Designing a minibinder against a Marinobacter globin

The target, a globin from Marinobacter: MYFENLFDSSYERIRQQGDAFFEAFYQRFLASSCLVRQKFYHTDMVAQRRMLKKSFYSMVVFYATGSADGVLVEIGHSHSARRYNVIPALYDFWLESLIATIRQFDSQCDDDVELAWRLVLSPGITYLKFKYDHSGVPSEPRRSA

The starting binder, 63 residues long: MDEERIESLEELRKKLYERMERVYEEFPDADEEELERMVDEVLDEFNGEQEELERRFERRRRR

In silico complex, binder last:
């Protein structure tokens, strides 16, 4: 309850920042490692920011429901080794970049607020790392062998 | 930055990862929907452990 209240308050403050937050988050993510830049350099920046925003909200929903619903399952499948090949280390850069951007944009962020965000995002990050090599059946109905 | 609390959370995330991996190892003939339901059960157990960790974190702040 204490950390849930801290998260809810910070989440609302971050949502009020709108696109400015996600623009800063995306730039910090690109700056975090050359692996990130190499992975996403030629990707449409508008689509990439939209996917980043979708992933963020999906992890919050994942925490709130305790269920890997359709959106997070699709993210895990599309980011697996067979599709985008998003290696687990990129999720660590994603998390740290997000936390740093929250500290930048939420003037009330302290160590407890940061910890609240880490608590909320932990199951989603862990699930996506796990799905890297554990994606289910390929989406193709063909006779793939 | 409280490294000790972050490390405790990282240890808990490792446990979650290992439990999910064990579901796939122990039930290799289950389809994706069955595996996801079993993973949801693992996540429910994890939520309980995380709540205990949160209470421990809250007690430390009161010193």
């Amino acid at each position: 309850m204490y950390f849930e209240n801290l998260f809810d308050s910070s989440y609302e403050r971050i949502r009020q920042q709108g696109d400015a937050f996600f623009e800063a988050f995306y730039q910090r993510f690109l700056a975090s490692s050359c692996l990130v830049r190499q992975k996403f350099y030629h990707t449409d920046m508008v689509a990439q920011r939209r996917m980043l925003k979708k992933s963020f909200y999906s992890m919050v929903v994942f925490y709130a429901t305790g269920s890997a619903d359709g959106v997070l399952v699709e993210i895990g499948h599309s980011h697996s080794a067979r599709r985008y090949n998003v290696i687990p280390a990129l999720y660590d850069f994603w998390l740290e970049s997000l936390i740093a951007t929250i500290r930048q944009f939420d003037s009330q962020c302290d160590d407890d607020v940061e910890l609240a965000w880490r608590l909320v995002l932990s199951p989603g990050i862990t699930y996506l790392k796990f799905k890297y090599d554990h994606s289910g059946v390929p989406s193709e109905p063909r006779r793939s062998a | 930055m409280d490294e000790e609390r972050i490390e405790s959370l990282e240890e808990l995330r490792k446990k979650l990862y290992e439990r999910m991996e064990r579901v796939y190892e122990e039930f290799p003939d289950a389809d994706e929907e069955e595996l996801e339901r079993m993973v949801d059960e693992v996540l429910d157990e994890f939520n309980g452990e995380q709540e205990e960790l949160e209470r421990r974190f809250e007690r430390r702040r009161r010193r």

The binder lays two helices across a mostly helical site. Its first helix follows the target from D112 past L115, L119 and T126 to F130 and H134. Its second covers F62, P123 and L119, then reaches Y2 and F3 near the target's N-terminus. None of these binders has been made or tested, and all structures and outcomes are computed. Swaps always refer to binder residues.

The first variant is N47H, in the second helix, where the asparagine only grazes the target's G66. By the model, this variant is more likely to bind. The histidine rests against G66 and hydrogen-bonds to the backbone of the target's Y63, probably because its ring reaches a little farther while still offering a polar nitrogen. H47 is carried forward.

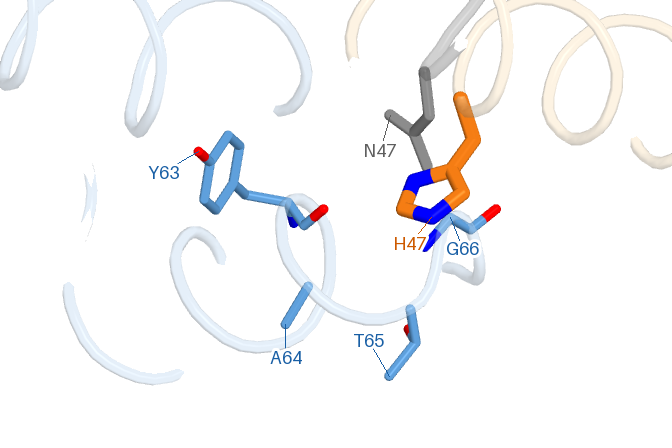
N47H beside target residues Y63 to G66, with the old side chain gray, the new one orange and the target blue. Only one of the repeated predictions is pictured each time, with dashes for its possible hydrogen bonds; some don't hold up in repeat predictions, and the text doesn't count them.

I6D changes a first-helix residue that brushes the target's E114, L115 and R118. The model makes it less likely to bind than the best design so far. The aspartate finds no lasting contact, even with R118. It may be unwelcome near E114, and it is also a poorer helix former, so I6 stays.

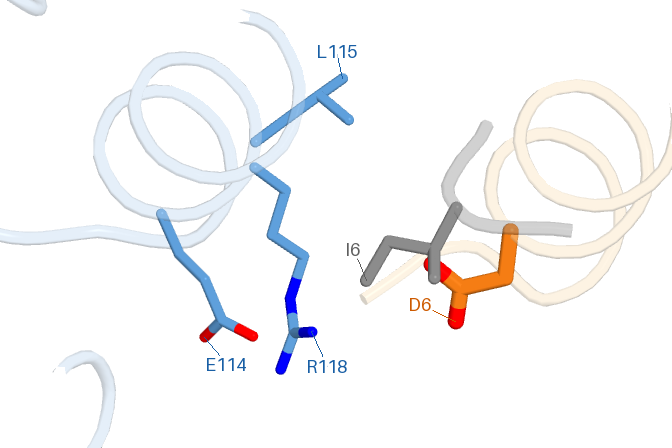
I6D with the target's E114, L115 and R118.

L9W, Y17F and M20W come together on the first helix. L9 lies against the target's R118 and L119, Y17 against T126, K129 and F130, and M20 against F130. Binding becomes far less likely, by the model, which cannot place the binder with confidence. Two tryptophans may overcrowd the interface, but the three swaps cannot be judged separately.

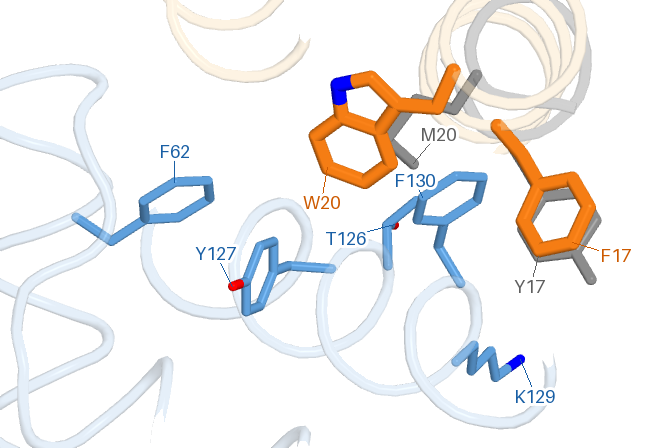
Y17F and M20W among the target's F62, T126, Y127, K129 and F130.

Another variant combines R5H, Y17F and F46M. R5 forms a salt bridge with the target's D112 and leans on L115, Y17 covers T126, K129 and F130, and F46 sits on P123. The modelled chance of binding drops steeply, and no reliable pose emerges. A charge, a hydroxyl and the ring at 46 go at once. Y17F is shared with the previous variant, but that does not prove it responsible.

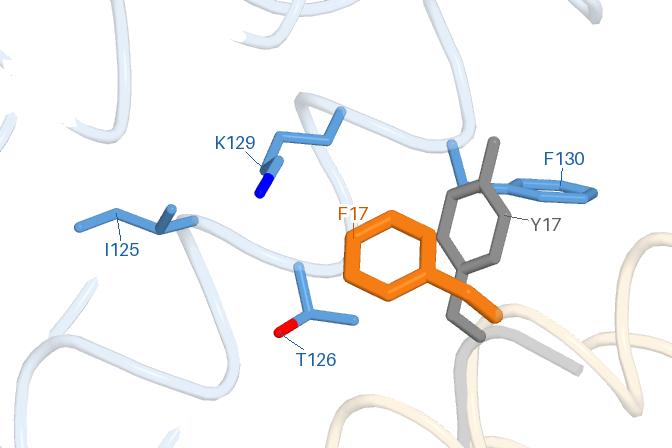
Y17F laid onto the earlier design's pose, near the target's I125, T126, K129 and F130.

Y24L replaces the tyrosine that meets the target's F130 and H134 at the far end of the first helix. This one is less likely to bind, by the model. Leucine touches both residues too, so the contacts alone don't explain the loss. Perhaps a flat ring suits these aromatic neighbours better than a branched side chain. Y24 is retained.

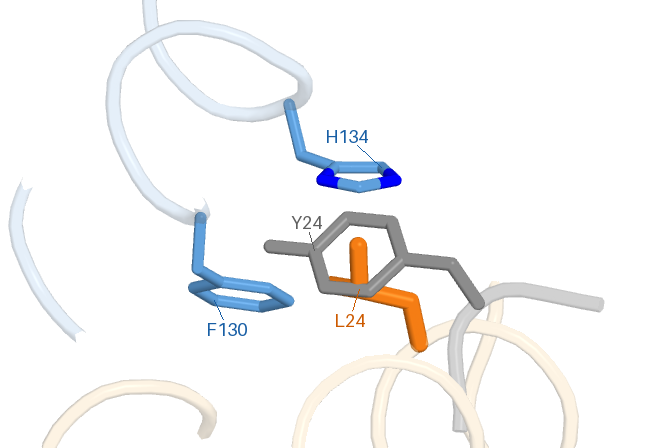
Y24L against the target's F130 and H134.

L9K, H47F and E54R alter both helices. L9 rests on the target's R118 and L119, H47 bonds to the Y63 backbone and touches G66, and E54 hydrogen-bonds to Y63 while lying against it and L119. The model finds binding much less likely and settles on no trustworthy pose. Lysine would bring a like charge toward R118, and phenylalanine cannot make histidine's hydrogen bond, though neither effect is isolated.

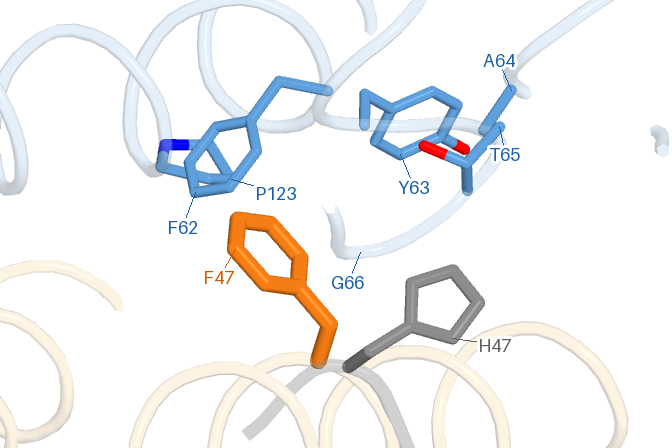
H47F laid onto the earlier design's pose, with the target's F62 to G66 and P123.

E58Q removes the charge from a second-helix residue lying against the target's Y2. The variant is about as likely to bind as before, by the model. Glutamine keeps the contact, suggesting that it depends little on charge. The best design so far keeps E58.

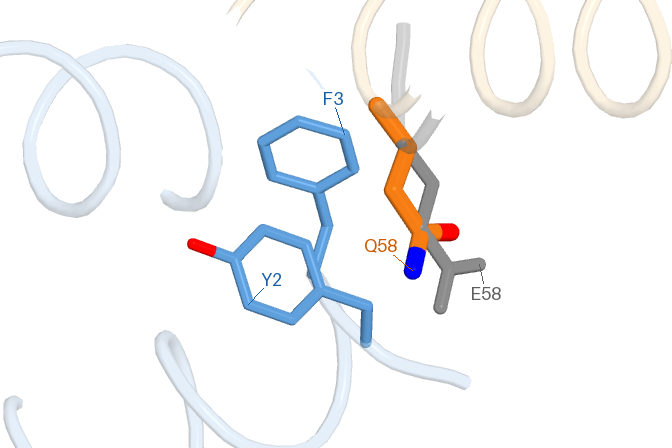
E58Q next to the target's Y2 and F3.

R63K sits at the binder's C-terminus, where the arginine has no persistent partner on the target. The predicted likelihood of binding is essentially unchanged. Lysine has no partner either, as one would expect of a conservative swap away from the interface, and it is not adopted.

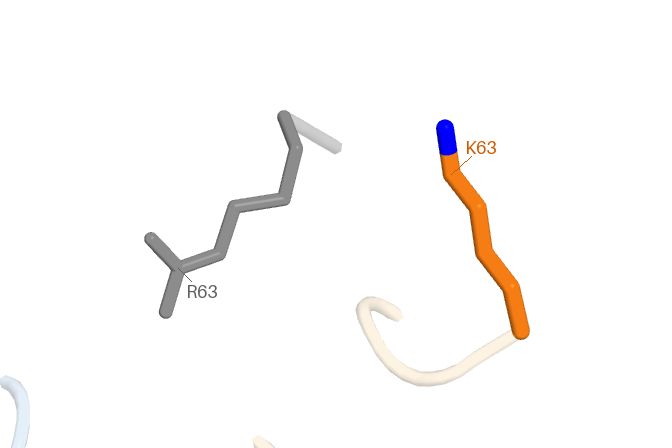
R63K, with the old binder laid onto the new pose and no target residue close enough to draw.

E54I, on its own, replaces the glutamate that hydrogen-bonds to the target's Y63 and lies against Y63 and L119. By the model, the binder is now less likely to bind. Isoleucine touches the target's F3 and L119 but loses Y63 altogether, and in this setting the new nonpolar contact apparently does not compensate. E54 remains.

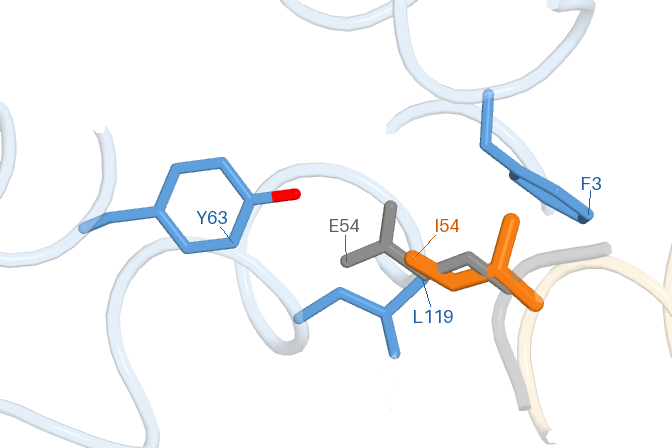
E54I among the target's F3, Y63 and L119.

L9Y, E54Q and R62E are tried together. L9 contacts the target's R118 and L119, E54 contacts Y63 and L119, and R62 has no regular partner. The model rates this variant far less likely to bind. Y9 gives up R118, touches L119 and S122, and hydrogen-bonds to the L119 backbone. Q54 keeps the bond to Y63 and touches F3 and L119, while E62 stays free. The binder's F57 also loses L119. The larger residue at 9 may disturb packing there, but the contacts give no clear explanation for so large a drop.

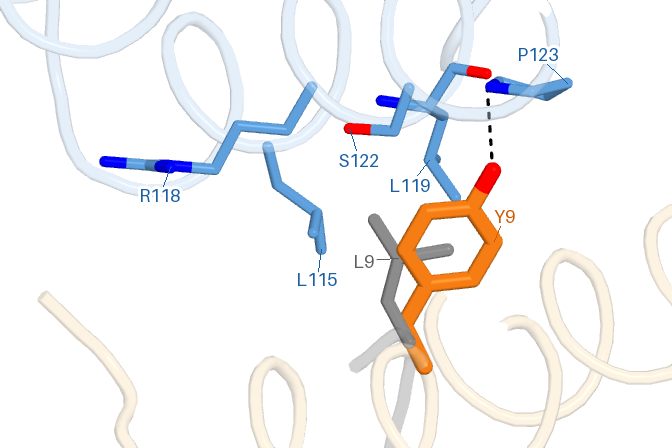
L9Y with the target's L115, R118, L119, S122 and P123.

D2A, R5V and E32Q affect opposite ends of the interface. D2 touches the target's D111, bonds to it through the backbone, and sits near the like-charged D112. R5 pairs with D112 and leans on L115, and E32 just reaches H134. Together they make binding less likely, by the model. A2 still touches D111, V5 still touches L115, and Q32 gains G136 and a hydrogen bond to the H134 backbone. Losing R5's salt bridge is a plausible cost, although the binder's R61 now pairs with D112.

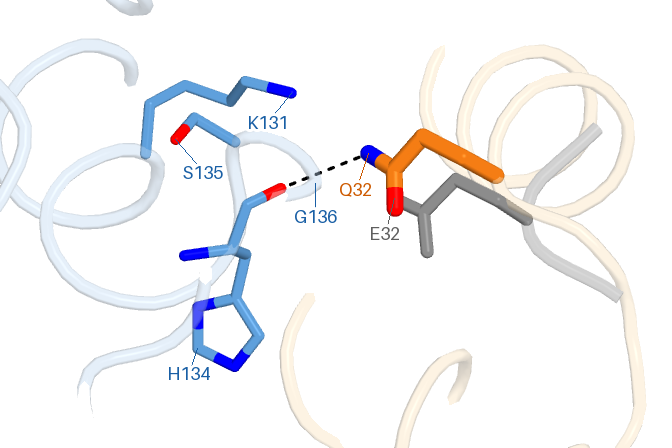
E32Q near the target's K131, H134, S135 and G136.

F46V shrinks the second-helix residue that sits on the target's P123. This single swap leaves the binder far less likely to bind, by the model, with no dependable pose. Aromatic rings stack well on proline, and valine is probably too short to fill that space. It also favors helices less, so the binder's own fold may suffer.

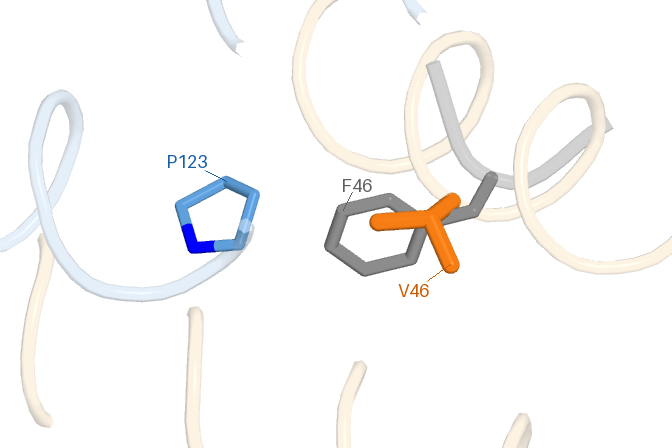
F46V laid onto the earlier design's pose, beside the target's P123.

R13A, M20A and Y24S trim the first helix. R13 lies on the target's S122 and T126, close to the like-charged K129, while M20 touches F130 and Y24 touches F130 and H134. Predicted binding becomes much less likely, and the binder's placement is uncertain. Any relief of repulsion is presumably outweighed by stripping away so much packing surface.

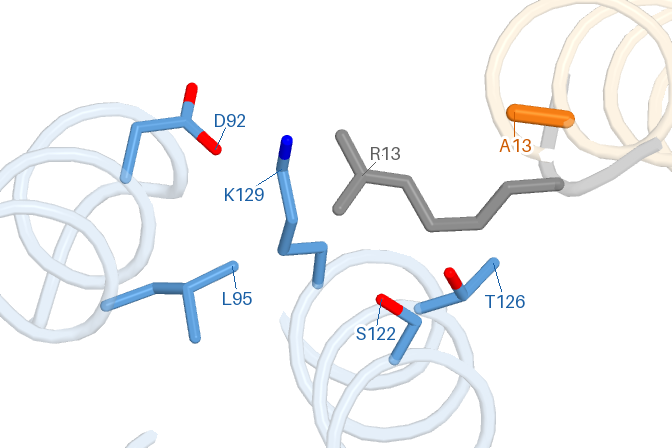
R13A laid onto the earlier design's pose, with the target's D92, L95, S122, T126 and K129.

The next variant carries R13F, E51R and E54I. R13 again starts on the target's S122 and T126 near K129, E51 has no stable contact, and E54 holds Y63 and L119. It is more likely to bind, by the model. F13 settles against S122 and P123, removing a positive charge from beside K129. R51 has no steady partner here. I54 now touches Y63 as well as L119, and the binder's Q50 also gains Y63. Since E54I alone was unfavorable, its companions probably either outweigh it or change how it fits. All three are carried forward.

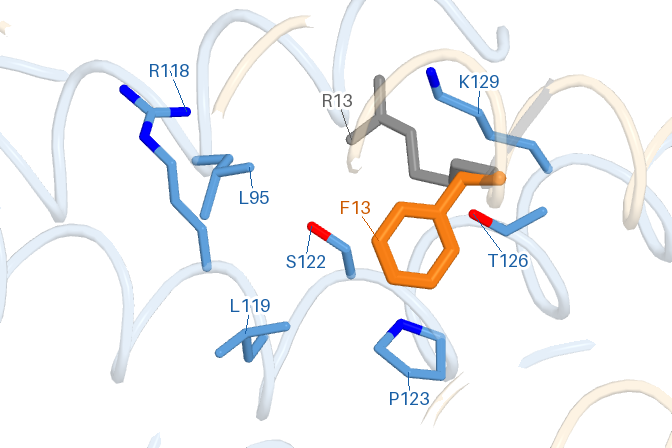
R13F amid the target's L95, R118, L119, S122, P123, T126 and K129.

I6L, E21V and D44A lie along the edges of the interface. I6 skims the target's R118, E21 touches F130 and H134 and hydrogen-bonds to the latter, and D44 makes no lasting contact. The modelled likelihood of binding rises. Yet the new residues make only glancing contacts, L6 with R118, V21 with F130 and H134, and A44 with G66. Elsewhere, the binder's M1 gains the target's L115 and its F57 regains L119. Better helix formers at 6 and 44, or less negative charge, might help, but no one swap can be credited. This becomes the best design so far.

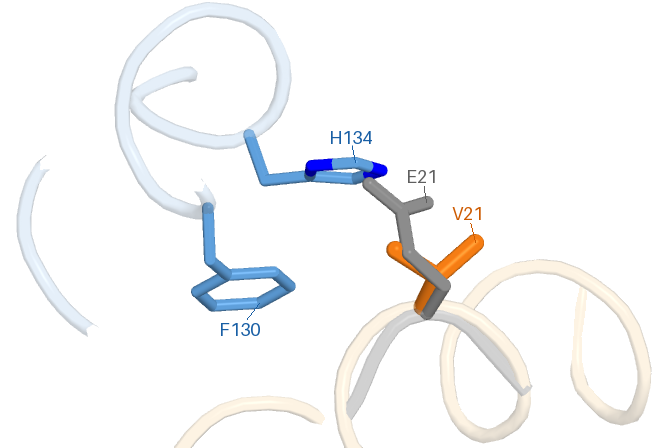
E21V beside the target's F130 and H134.

R5L replaces the arginine that pairs with the target's D112 and leans on L115. The model judges it less likely to bind. Leucine keeps L115 and adds the target's F3, but the salt bridge is gone. The binder's F57 also loses F3 and L115, and its L9 loses R118. Arginine seems to suit this spot by offering both a nonpolar stem and a charged tip, and it stays.

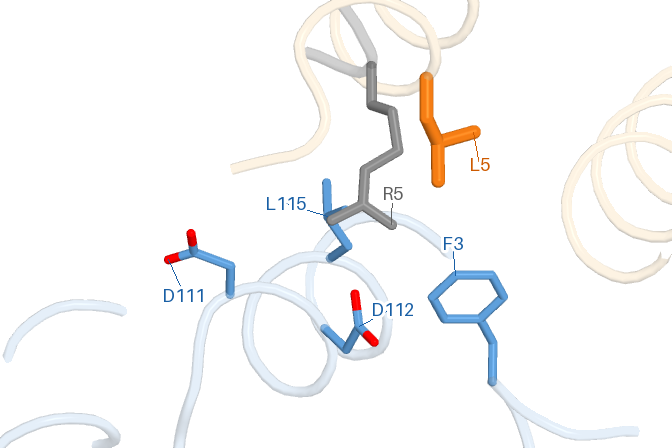
R5L with the target's F3, D111, D112 and L115.

The best design overall carries I6L, R13F, E21V, D44A, N47H, E51R and E54I: MDEERLESLEELFKKLYERMVRVYEEFPDADEEELERMVDEVLAEFHGEQRELIRRFERRRRR

By the model, it is far more likely to bind than the starting binder, and its interface is confidently predicted. In this complex, R51 forms a salt bridge with the target's E4, and H47 lies against the target's A64, T65 and G66.

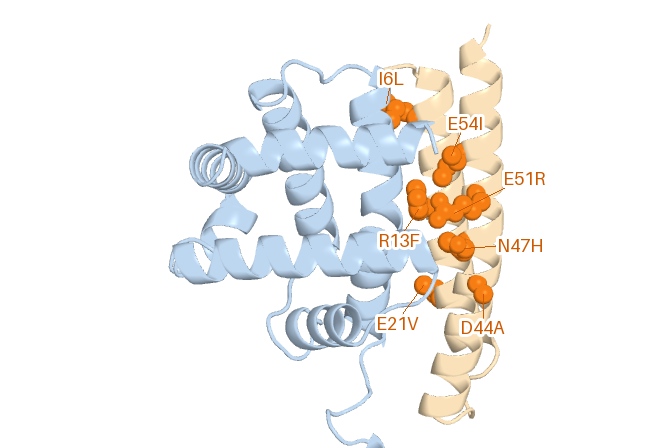
The whole final complex, with the target pale blue, the binder pale orange and side chains that differ from the start as orange spheres.

The predictions favor a largely nonpolar binder face with a few well-placed polar groups. Single swaps give the firmest guidance: phenylalanine at 46 over the target's P123, tyrosine at 24 against F130 and H134, arginine at 5 beside D112, and histidine at 47 by the stretch from Y63 to G66. Combined swaps suggest, less firmly, leucine at 9 against R118 and L119, phenylalanine at 13 over S122 and P123, and Y17 and M20 around F130. Isoleucine at 54, against Y63 and L119, is favored only in company with F13 and R51, while positions 58 and 63 tolerate conservative changes.

The predictions argue against shrinking the aromatics at 24 and 46, putting aspartate at 6, or trading the salt bridge at 5 for a nonpolar contact. Bulky or charged residues at 9, and much larger or smaller ones at 20, also look risky, though they were tried only alongside other swaps.